A glutamate on one of the target's strands draws together a tyrosine, a tryptophan and an arginine from the starting nanobody. Beside it lie exposed isoleucines, more acidic side chains and a short loop. The target is a GRAM domain-containing protein from a Candidatus Lokiarchaeota archaeon, possibly just one domain of it.

Target sequence: MVKLFGKKIRRILEKFNEGDIILVSKWANFFGQKSKGSKQVRGNGVLVLTKEELFFQMFLPKRILKVSINDIIDVKKESHHLRKTKYIDLLKVEFIIENGEEDSVAWWVKKLEDWITKIDVLIK

Starting nanobody (VHH): EVQLVESGGGLVQAGGSLRLSCAASGSTFGLAYIGWYRQAPGKQRVVVASILHTGKTAYSNSVKGRFTISRDNAKNTVYLQMNSLKPEDTAVYYCWLRKYGGDGYWGQGTQVTVSS

Structure prediction before any mutation:
């Protein structure tokens, strides 16, 4: 299992020149896209930040999400209720889709504050 | 805080034009984007046009090619030029301002009525 995903991670990262990558999470936990509703497919994958885009590819099933830096409204930490009194902090990215509506996506990632800081610098 | 005042609404014949203004007062530090929304009687408030801090624009399909959003940073004012107006454009038009790290601010709205 881990070795299979290791090869997939390498293939995903090969899509980028190493010098263009600002941040990578090799195991980001996708918590959903607001516009896709409750029935959307969720899972773990690779999250990559470059100067041009925020790129996510899910391991299984293969799903690719790209958000252009130029479409991002804001980035923030969002508290997410898991159960009872347990909460986790997510990376929430808000953005404009082509028709002008607001949308958002959220992930759990290690080093959340690094992700927020780096994205903030790019959009401001 | 920020206050938004819309102006420029009114009654116009189909095929005509109107220019809406949204003047922002108060602190606009940390502006992320400004948008125009509209609400027809009995319907939900929906996006019409948006302009990001960077100047990038987006339009709903129903107004693309007819409406143009623009910004005058010196006056803290956003405009919506509405051309080729149709009766279905009749609505209360609202300005919406988003700041980084916070919720947004709505204006009070301005009525646009397009007669056939």
């Amino acid at each position: 299992m881990v070795k299979l995903f290791g090869k997939k991670i390498r293939r995903i990262l090969e899509k980028f020149n190493e010098g263009d990558i600002i941040l990578v999470s090799k195991w980001a936990n996708f918590f959903g896209q607001k516009s896709k509703g409750s029935k959307q497919v969720r899972g773990n994958g690779v999250l990559v930040l470059t100067k041009e885009e925020l790129f996510f590819q899910m391991f299984l099933p293969k799903r690719i999400l790209k958000v252009s830096i130029n479409d991002i409204i804001d980035v923030k930490k969002e508290s997410h209720h898991l159960r009872k009194t347990k909460y986790i902090d997510l990376l929430k990215v808000e953005f404009i889709i082509e028709n002008g509506e607001e949308d958002s996506v959220a992930w759990w990632v290690k080093k959340l504050e690094d992700w927020i800081t780096k994205i903030d610098v790019l959009i401001k | 805080e920020v206050q938004l005042v819309e102006s420029g609404g009114g009654l116009v014949q189909a095929g005509g034009s109107l220019r809406l203004s949204c003047a922002a007062s108060g602190s606009t530090f940390g502006l992320a984007y400004i948008g125009w929304y509209r609400q027809a009687p009995g319907k939900q408030r929906v996006v019409v046009a948006s302009i990001l801090h960077t100047g990038k624009t987006a339009y709903s399909n129903s107004v693309k090619g007819r409406f143009t959003i623009s910004r005058d940073n010196a006056k803290n004012t956003v405009y919506l030029q509405m051309n080729s107006l149709k009766p279905e454009d009749t609505a209360v038009y609202y300005c919406w301002l988003r700041k980084y790290g916070g919720d947004g601010y709505w204006g009070q709205g301005t009525q646009v009525t397009v007669s056939s």

All structures and effects on binding here are computed predictions, and none is measured. Numbering runs sequentially along each chain, not by an antibody scheme. Each mutant is made from, and compared with, the best design so far, called the parent sequence.

## Tyr33Leu/Tyr100Ser/Gly101Leu

The binder's Tyr33, in CDR1, rests on the target's Ile73, Ile96 and Glu102 and hydrogen-bonds to that glutamate. In CDR3, Tyr100 lies against the target's Ile73, Asp74, Ile123 and Lys124, bonding to the Ile123 backbone, while the Gly101 backbone bonds to Asp74. With all three replaced, predicted binding is far looser.

Leu101 keeps the backbone bond, but Leu33 and Ser100 only graze the target. Losing both rings is a plausible cause, though no single replacement can be blamed.

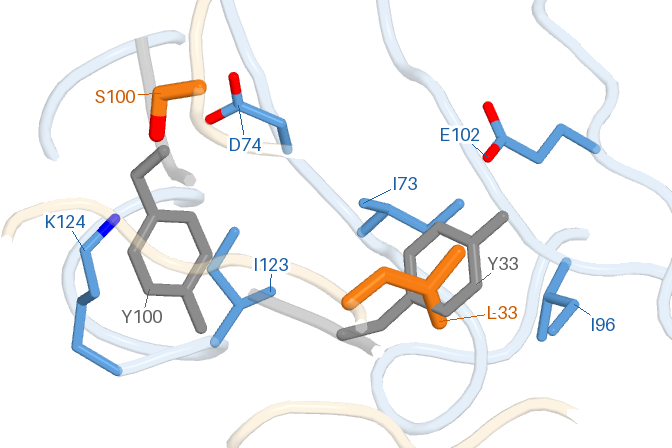
Tyr33Leu and Tyr100Ser near the target's Ile73, Asp74, Ile96, Glu102 and Ile123, with old side chains gray, new ones orange and target residues blue. In every panel, a dashed line is a polar contact in that particular model; the text counts only contacts that most of the models share.

## Tyr100Leu

This replacement changes only the CDR3 tyrosine that spans the target from Ile73 to Lys124. The mutant ranks below the parent sequence for predicted binding.

Leu100 reaches only the target's Ile73. The binder's Arg98 gains a salt bridge to the target's Asp74, but binder residues 33 and 50 lose hydrogen bonds. Leucine probably lacks the reach and polar tip needed for the far edge of the site.

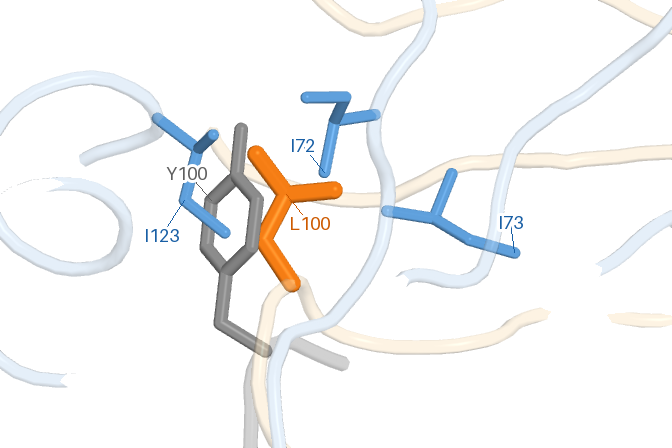
Tyr100Leu by the target's Ile72, Ile73 and Ile123, with the old binder laid onto the new pose.

## Tyr100Asn

The same tyrosine, with its bond to the target's Ile123 backbone, becomes a small amide. The computed effect is strongly unfavorable.

The mutant has no reliable modelled placement, so its contacts cannot be read. Polarity without length seems insufficient here.

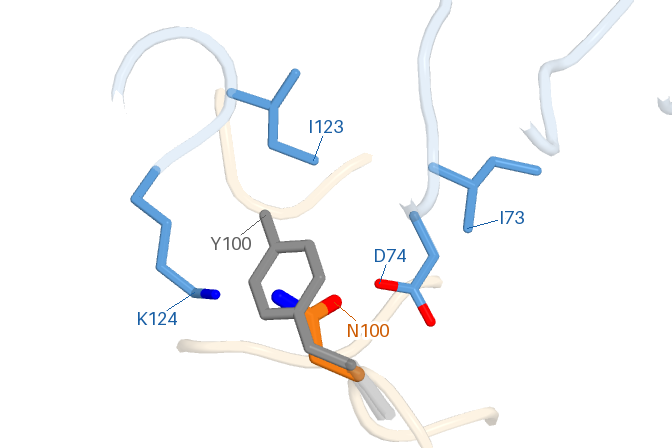
Tyr100Asn with the target's Ile73, Asp74, Ile123 and Lys124.

## Arg98Glu

The binder's Arg98, in CDR3, forms salt bridges with the target's Glu94 and Glu102, despite the like charge of the target's Lys76 nearby. Reversing its charge makes for a much worse predicted binder.

No trustworthy arrangement of the complex emerges. The likely reason is that a carboxylate facing these glutamates turns attraction into repulsion.

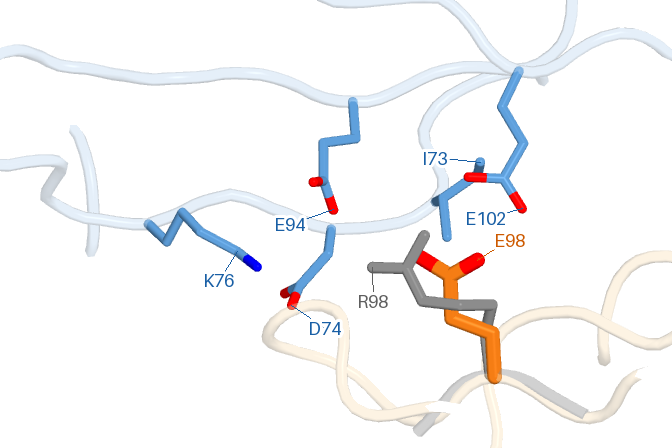
Arg98Glu laid onto the earlier design's pose, near the target's Lys76, Glu94 and Glu102.

## Tyr33Phe/Thr54Tyr/Gly102Asn

The binder's Tyr33 bonds to the target's Glu102. Thr54, in CDR2, only brushes the target's Asn70, and Gly102, in CDR3, skims its Asp74 and Lys76. After these replacements, the nanobody is expected to hold on more loosely than the parent sequence.

Phe33 keeps the packing but has no hydroxyl to bond with. Tyr54 leans on the target's Asn70 and bonds to its backbone, while Asn102 makes no lasting contact. The lost bond may matter, but the effects cannot be separated.

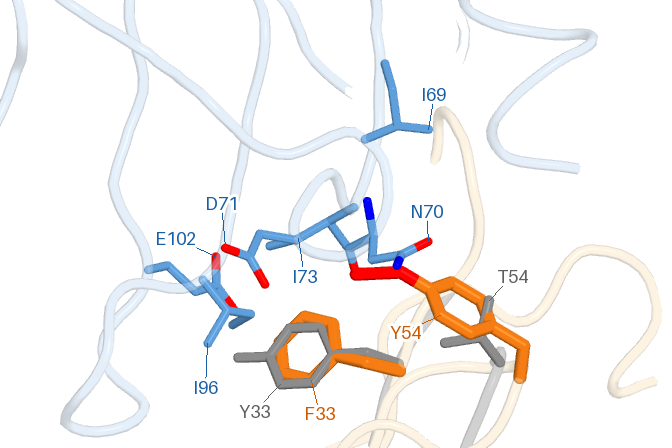
Tyr33Phe and Thr54Tyr with the target's Asn70, Ile73, Ile96 and Glu102.

## Phe29Ser

The binder's Phe29 sits in CDR1 without steady contact with the target. With serine there, the nanobody is predicted to bind more tightly, and this mutant becomes the parent sequence.

Ser29 makes no steady contact either, so the interface does not explain the gain. An indirect effect on the loop's shape is possible.

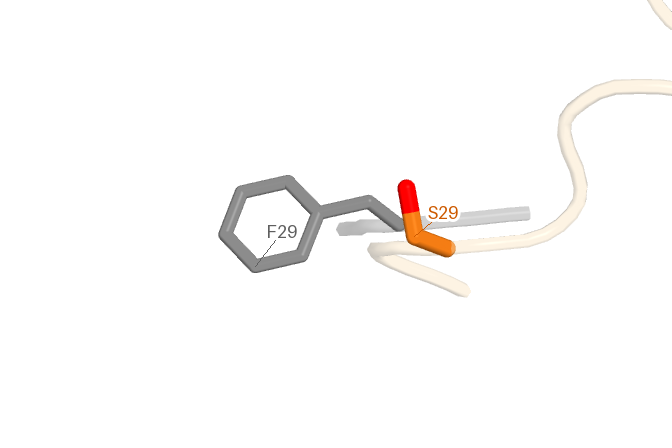
Phe29Ser, with no target residue close enough to be drawn.

## Arg98Leu

Here the binder's arginine that bridges the target's Glu94 and Glu102 becomes uncharged. Set against the parent sequence, the mutant ranks far lower for computed binding.

Leu98 hardly reaches either glutamate, and the binder's Tyr33 and Trp96 also lose their bonds to the target's Glu102. Taken with Arg98Glu, this suggests that avoiding repulsion is not enough: the positive charge seems to organize the polar network around it.

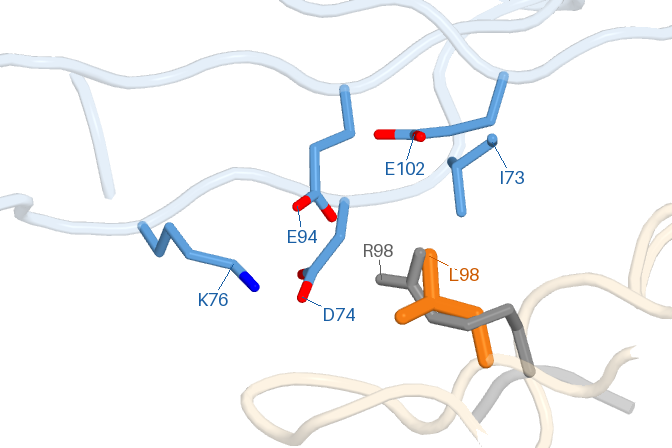
Arg98Leu facing the target's Ile73, Glu94 and Glu102.

## Ser50Tyr

The binder's Ser50, in CDR2, hydrogen-bonds to the backbone of the target's Gly100. Tyrosine here is predicted to be very unfavorable.

The ring lies on the target's Ile96 and Gly100 and bonds to its Ile97 backbone. However, the binder's Val47 leaves the target's Glu101, Leu52 leaves Ile96, and Trp96 loses its bond to Glu102. The bulk probably wedges apart surfaces that already fit closely.

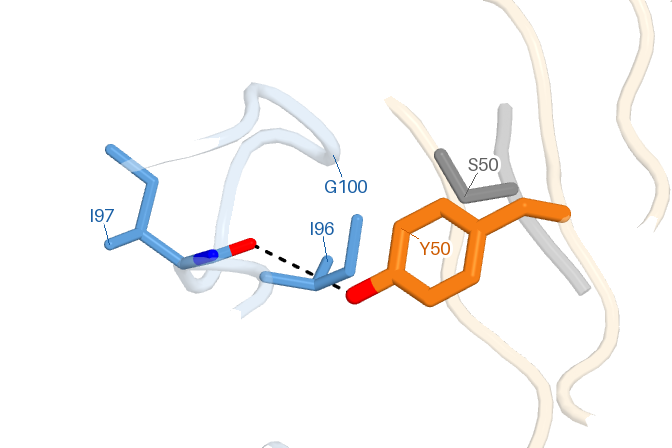
Ser50Tyr against the target's Ile96, Ile97 and Gly100.

## Ala58Tyr

The binder's Ala58, also in CDR2, sits just at the edge of contact with the target's Ile96, Ile97, Glu98 and Gly100. Tyrosine makes for a better predicted binder, and joins Ser29 in the parent sequence.

Tyr58 covers the target's Asp71, Ile96, Glu98 and Gly100 and hydrogen-bonds to Asp71. The ring appears to fill space that alanine leaves empty, outweighing a lost backbone bond between the binder's Ser60 and the target's Asn99.

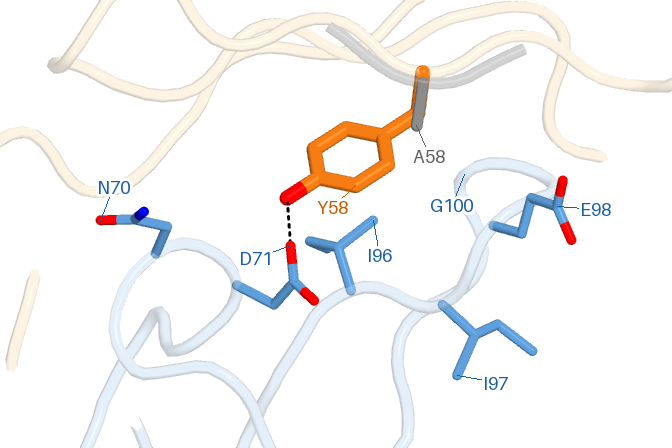
Ala58Tyr among the target's Asp71, Ile96, Glu98 and Gly100.

## Ala32Tyr

The binder's Ala32, in CDR1, sets its methyl group against the target's Ile73. After this replacement, the modelled hold is looser than that of the parent sequence.

Tyr32 finds no stable contact, and the binder's Tyr100 comes away from the target's Ile123. Some contacts form elsewhere, but the ring seems too large for the alanine's place.

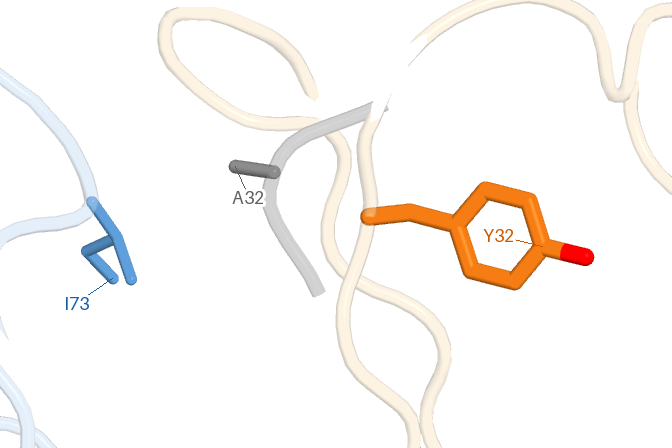
Ala32Tyr beside the target's Ile73.

## Tyr58Gly

This replacement removes the binder's side chain that covers the target's Ile96 and bonds to its Asp71. Predicted binding is much weaker.

Gly58 merely skirts the target's loop from Glu98 to Gly100. The binder's Ser60 regains its backbone bond to the target's Asn99, which apparently cannot make up for the ring. Glycine may also make CDR2 more flexible.

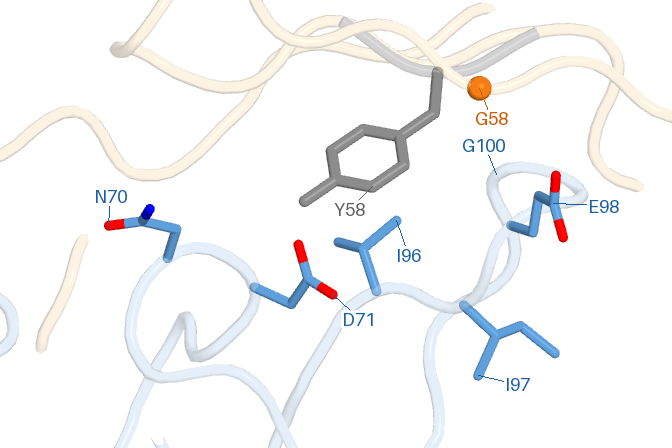
Tyr58Gly with the target's Asp71, Ile96, Glu98 and Gly100.

## Lys56Glu

The binder's Lys56, in CDR2, forms a salt bridge with the target's Asp71. The charge-reversed mutant ranks below the parent sequence in predicted binding.

Glu56 puts a negative charge beside that aspartate, and the binder's Tyr58 loses contact with the target's Gly100. Repulsion in place of a salt bridge is the likely cost.

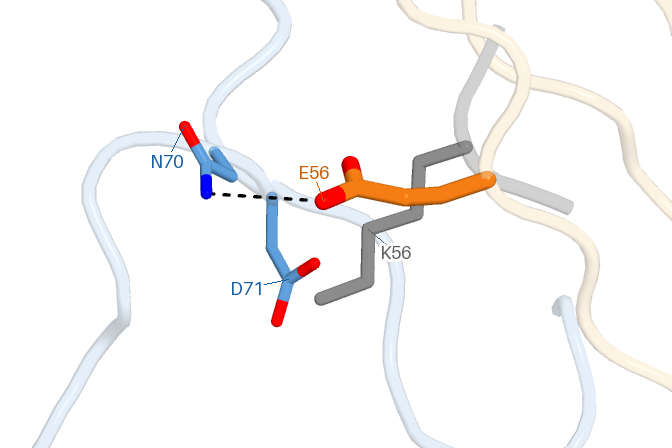
Lys56Glu near the target's Asn70 and Asp71.

## Ala32Leu

The binder's alanine against the target's Ile73 now becomes a branched hydrophobic residue. The computed effect is markedly unfavorable.

Leu32 touches the target's Ile73 and Asp74, but CDR2 suffers: Ser50 loses its bond to the target's Gly100, Leu52 leaves Asp71, and Tyr58 leaves Glu98. As with tyrosine, extra bulk here seems to disturb the fit elsewhere.

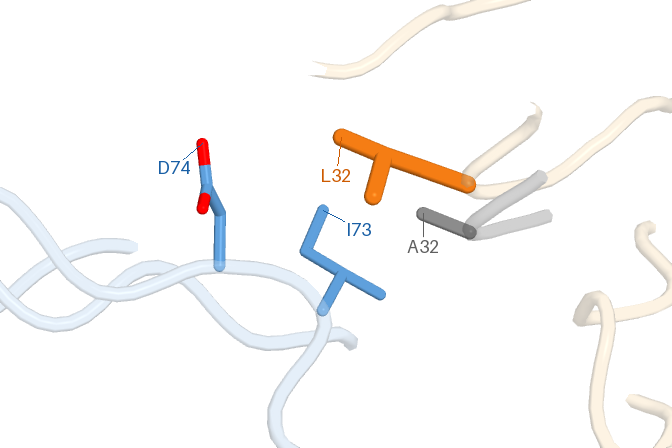
Ala32Leu against the target's Ile73 and Asp74.

## Leu52Ile/Tyr100Arg/Asp103Leu

The binder's Leu52, in CDR2, touches the target's Asp71, Ile73 and Ile96. Tyr100 stretches from the target's Ile73 to Lys124, and Asp103, in CDR3, has no steady partner. Together the replacements give a better predicted binder, and all three enter the parent sequence.

Ile52 stays on both isoleucines, Arg100 forms salt bridges with the target's Asp74 and Asp120, and Leu103 remains out of contact. The binder's Tyr33 shifts its bond from the target's Glu102 to the Gly100 backbone. The salt bridges are an appealing explanation, but this mutant does not isolate them.

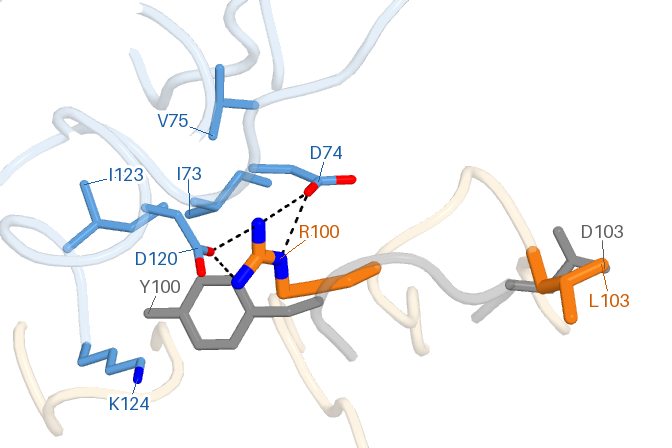
Tyr100Arg and Asp103Leu, with the target's Asp74, Asp120, Ile123 and Lys124.

## Tyr58Arg

The binder's Tyr58 bonds to the target's Asp71 and now lies over its Ile96 and Gly100. With arginine instead, the nanobody is expected to grip less tightly than the parent sequence.

Arg58 forms a salt bridge with the target's Asp71 and touches Ile96 and Glu98, but not Gly100. A flat ring probably fits this surface better, and the binder's Lys56 already offers that aspartate a positive charge.

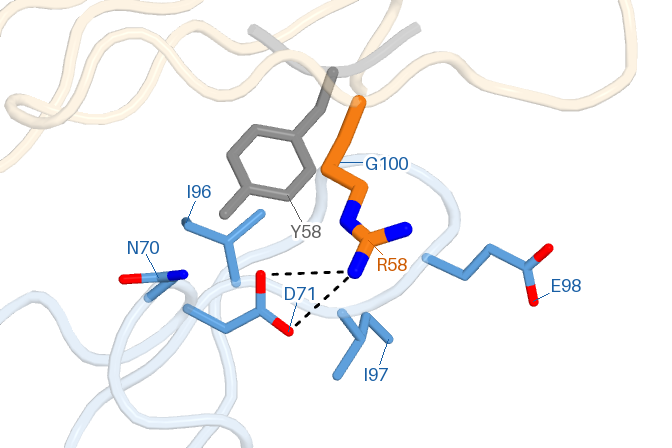
Tyr58Arg with the target's Asp71, Ile96, Glu98 and Gly100.

## Tyr33His

The binder's Tyr33 rests on the target's Ile96 and Glu102 and bonds to its Gly100 backbone. With histidine, predicted binding is about the same, and the parent sequence keeps tyrosine.

His33 retains the packing and hydrogen-bonds to the target's Glu102 instead. Either ring can donate a hydrogen bond, which may explain why they are interchangeable here.

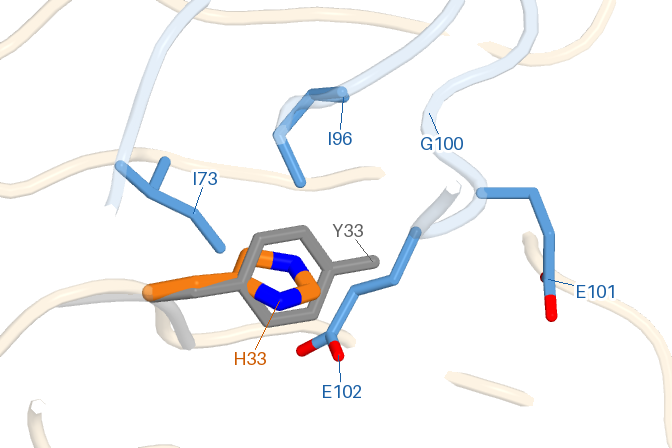
Tyr33His by the target's Ile96, Gly100 and Glu102.

## Arg100Phe

The binder's Arg100 pairs with the target's Asp74 and Asp120. The phenylalanine mutant ranks far below the parent sequence for predicted binding.

Phe100 touches the target's Ile73 and Lys124 but forms no salt bridges, and the binder's Ile52 loses contact with the target's Ile96. This single replacement supports a real role for the arginine. Across the variants here, length combined with a polar tip seems to matter more than hydrophobic bulk.

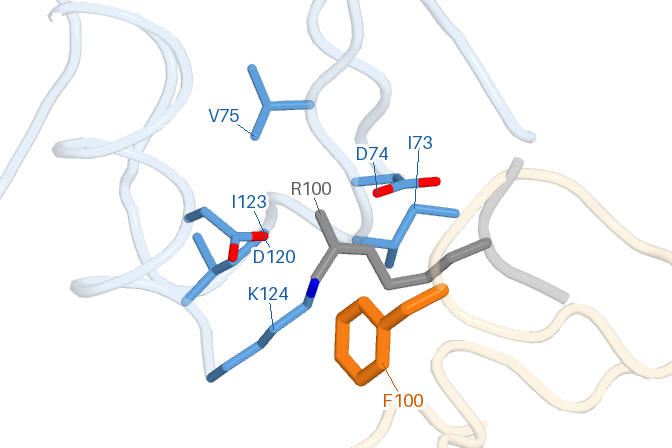
Arg100Phe among the target's Ile73, Asp74, Asp120 and Lys124.

## What the target wants

The best design carries Phe29Ser/Leu52Ile/Ala58Tyr/Tyr100Arg/Asp103Leu. Its modelled interface is confident, and it is predicted to bind far better than the starting nanobody.

Final sequence: EVQLVESGGGLVQAGGSLRLSCAASGSTSGLAYIGWYRQAPGKQRVVVASIIHTGKTYYSNSVKGRFTISRDNAKNTVYLQMNSLKPEDTAVYYCWLRKRGGLGYWGQGTQVTVSS

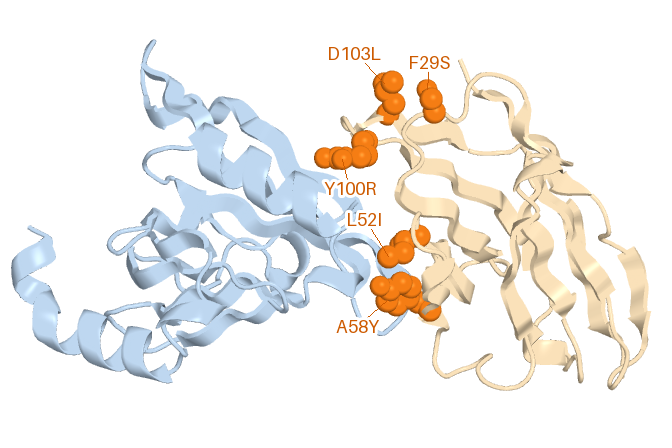
The whole final complex, with the target pale blue, the binder pale orange and side chains that differ from the start as orange spheres.

The predictions favor positive charges aimed at the target's acidic groups: binder Arg98 at Glu94 and Glu102, binder Arg100 at Asp74 and Asp120, and binder Lys56 at Asp71. Between these, the target's Ile73 and Ile96 take hydrophobic cover, including the binder's Ile52.

They also favor rings that can hydrogen-bond: tyrosine at binder position 58, reaching over the target's Ile96 to Asp71, and tyrosine or histidine at binder position 33, with the binder's Trp96 bonding to the target's Glu102. Binder positions 32 and 50 do best small, as alanine and serine. Serine is preferred to phenylalanine at binder position 29 for reasons the contacts do not show, and the separate worth of Ile52 and Leu103 is unknown.

On the binder, the predictions argue against acids at 56 or 98, losing the charge at 98, short or purely hydrophobic side chains at 100, giving up the ring at 58, and adding bulk at 32 or 50, even where that bulk makes new contacts of its own.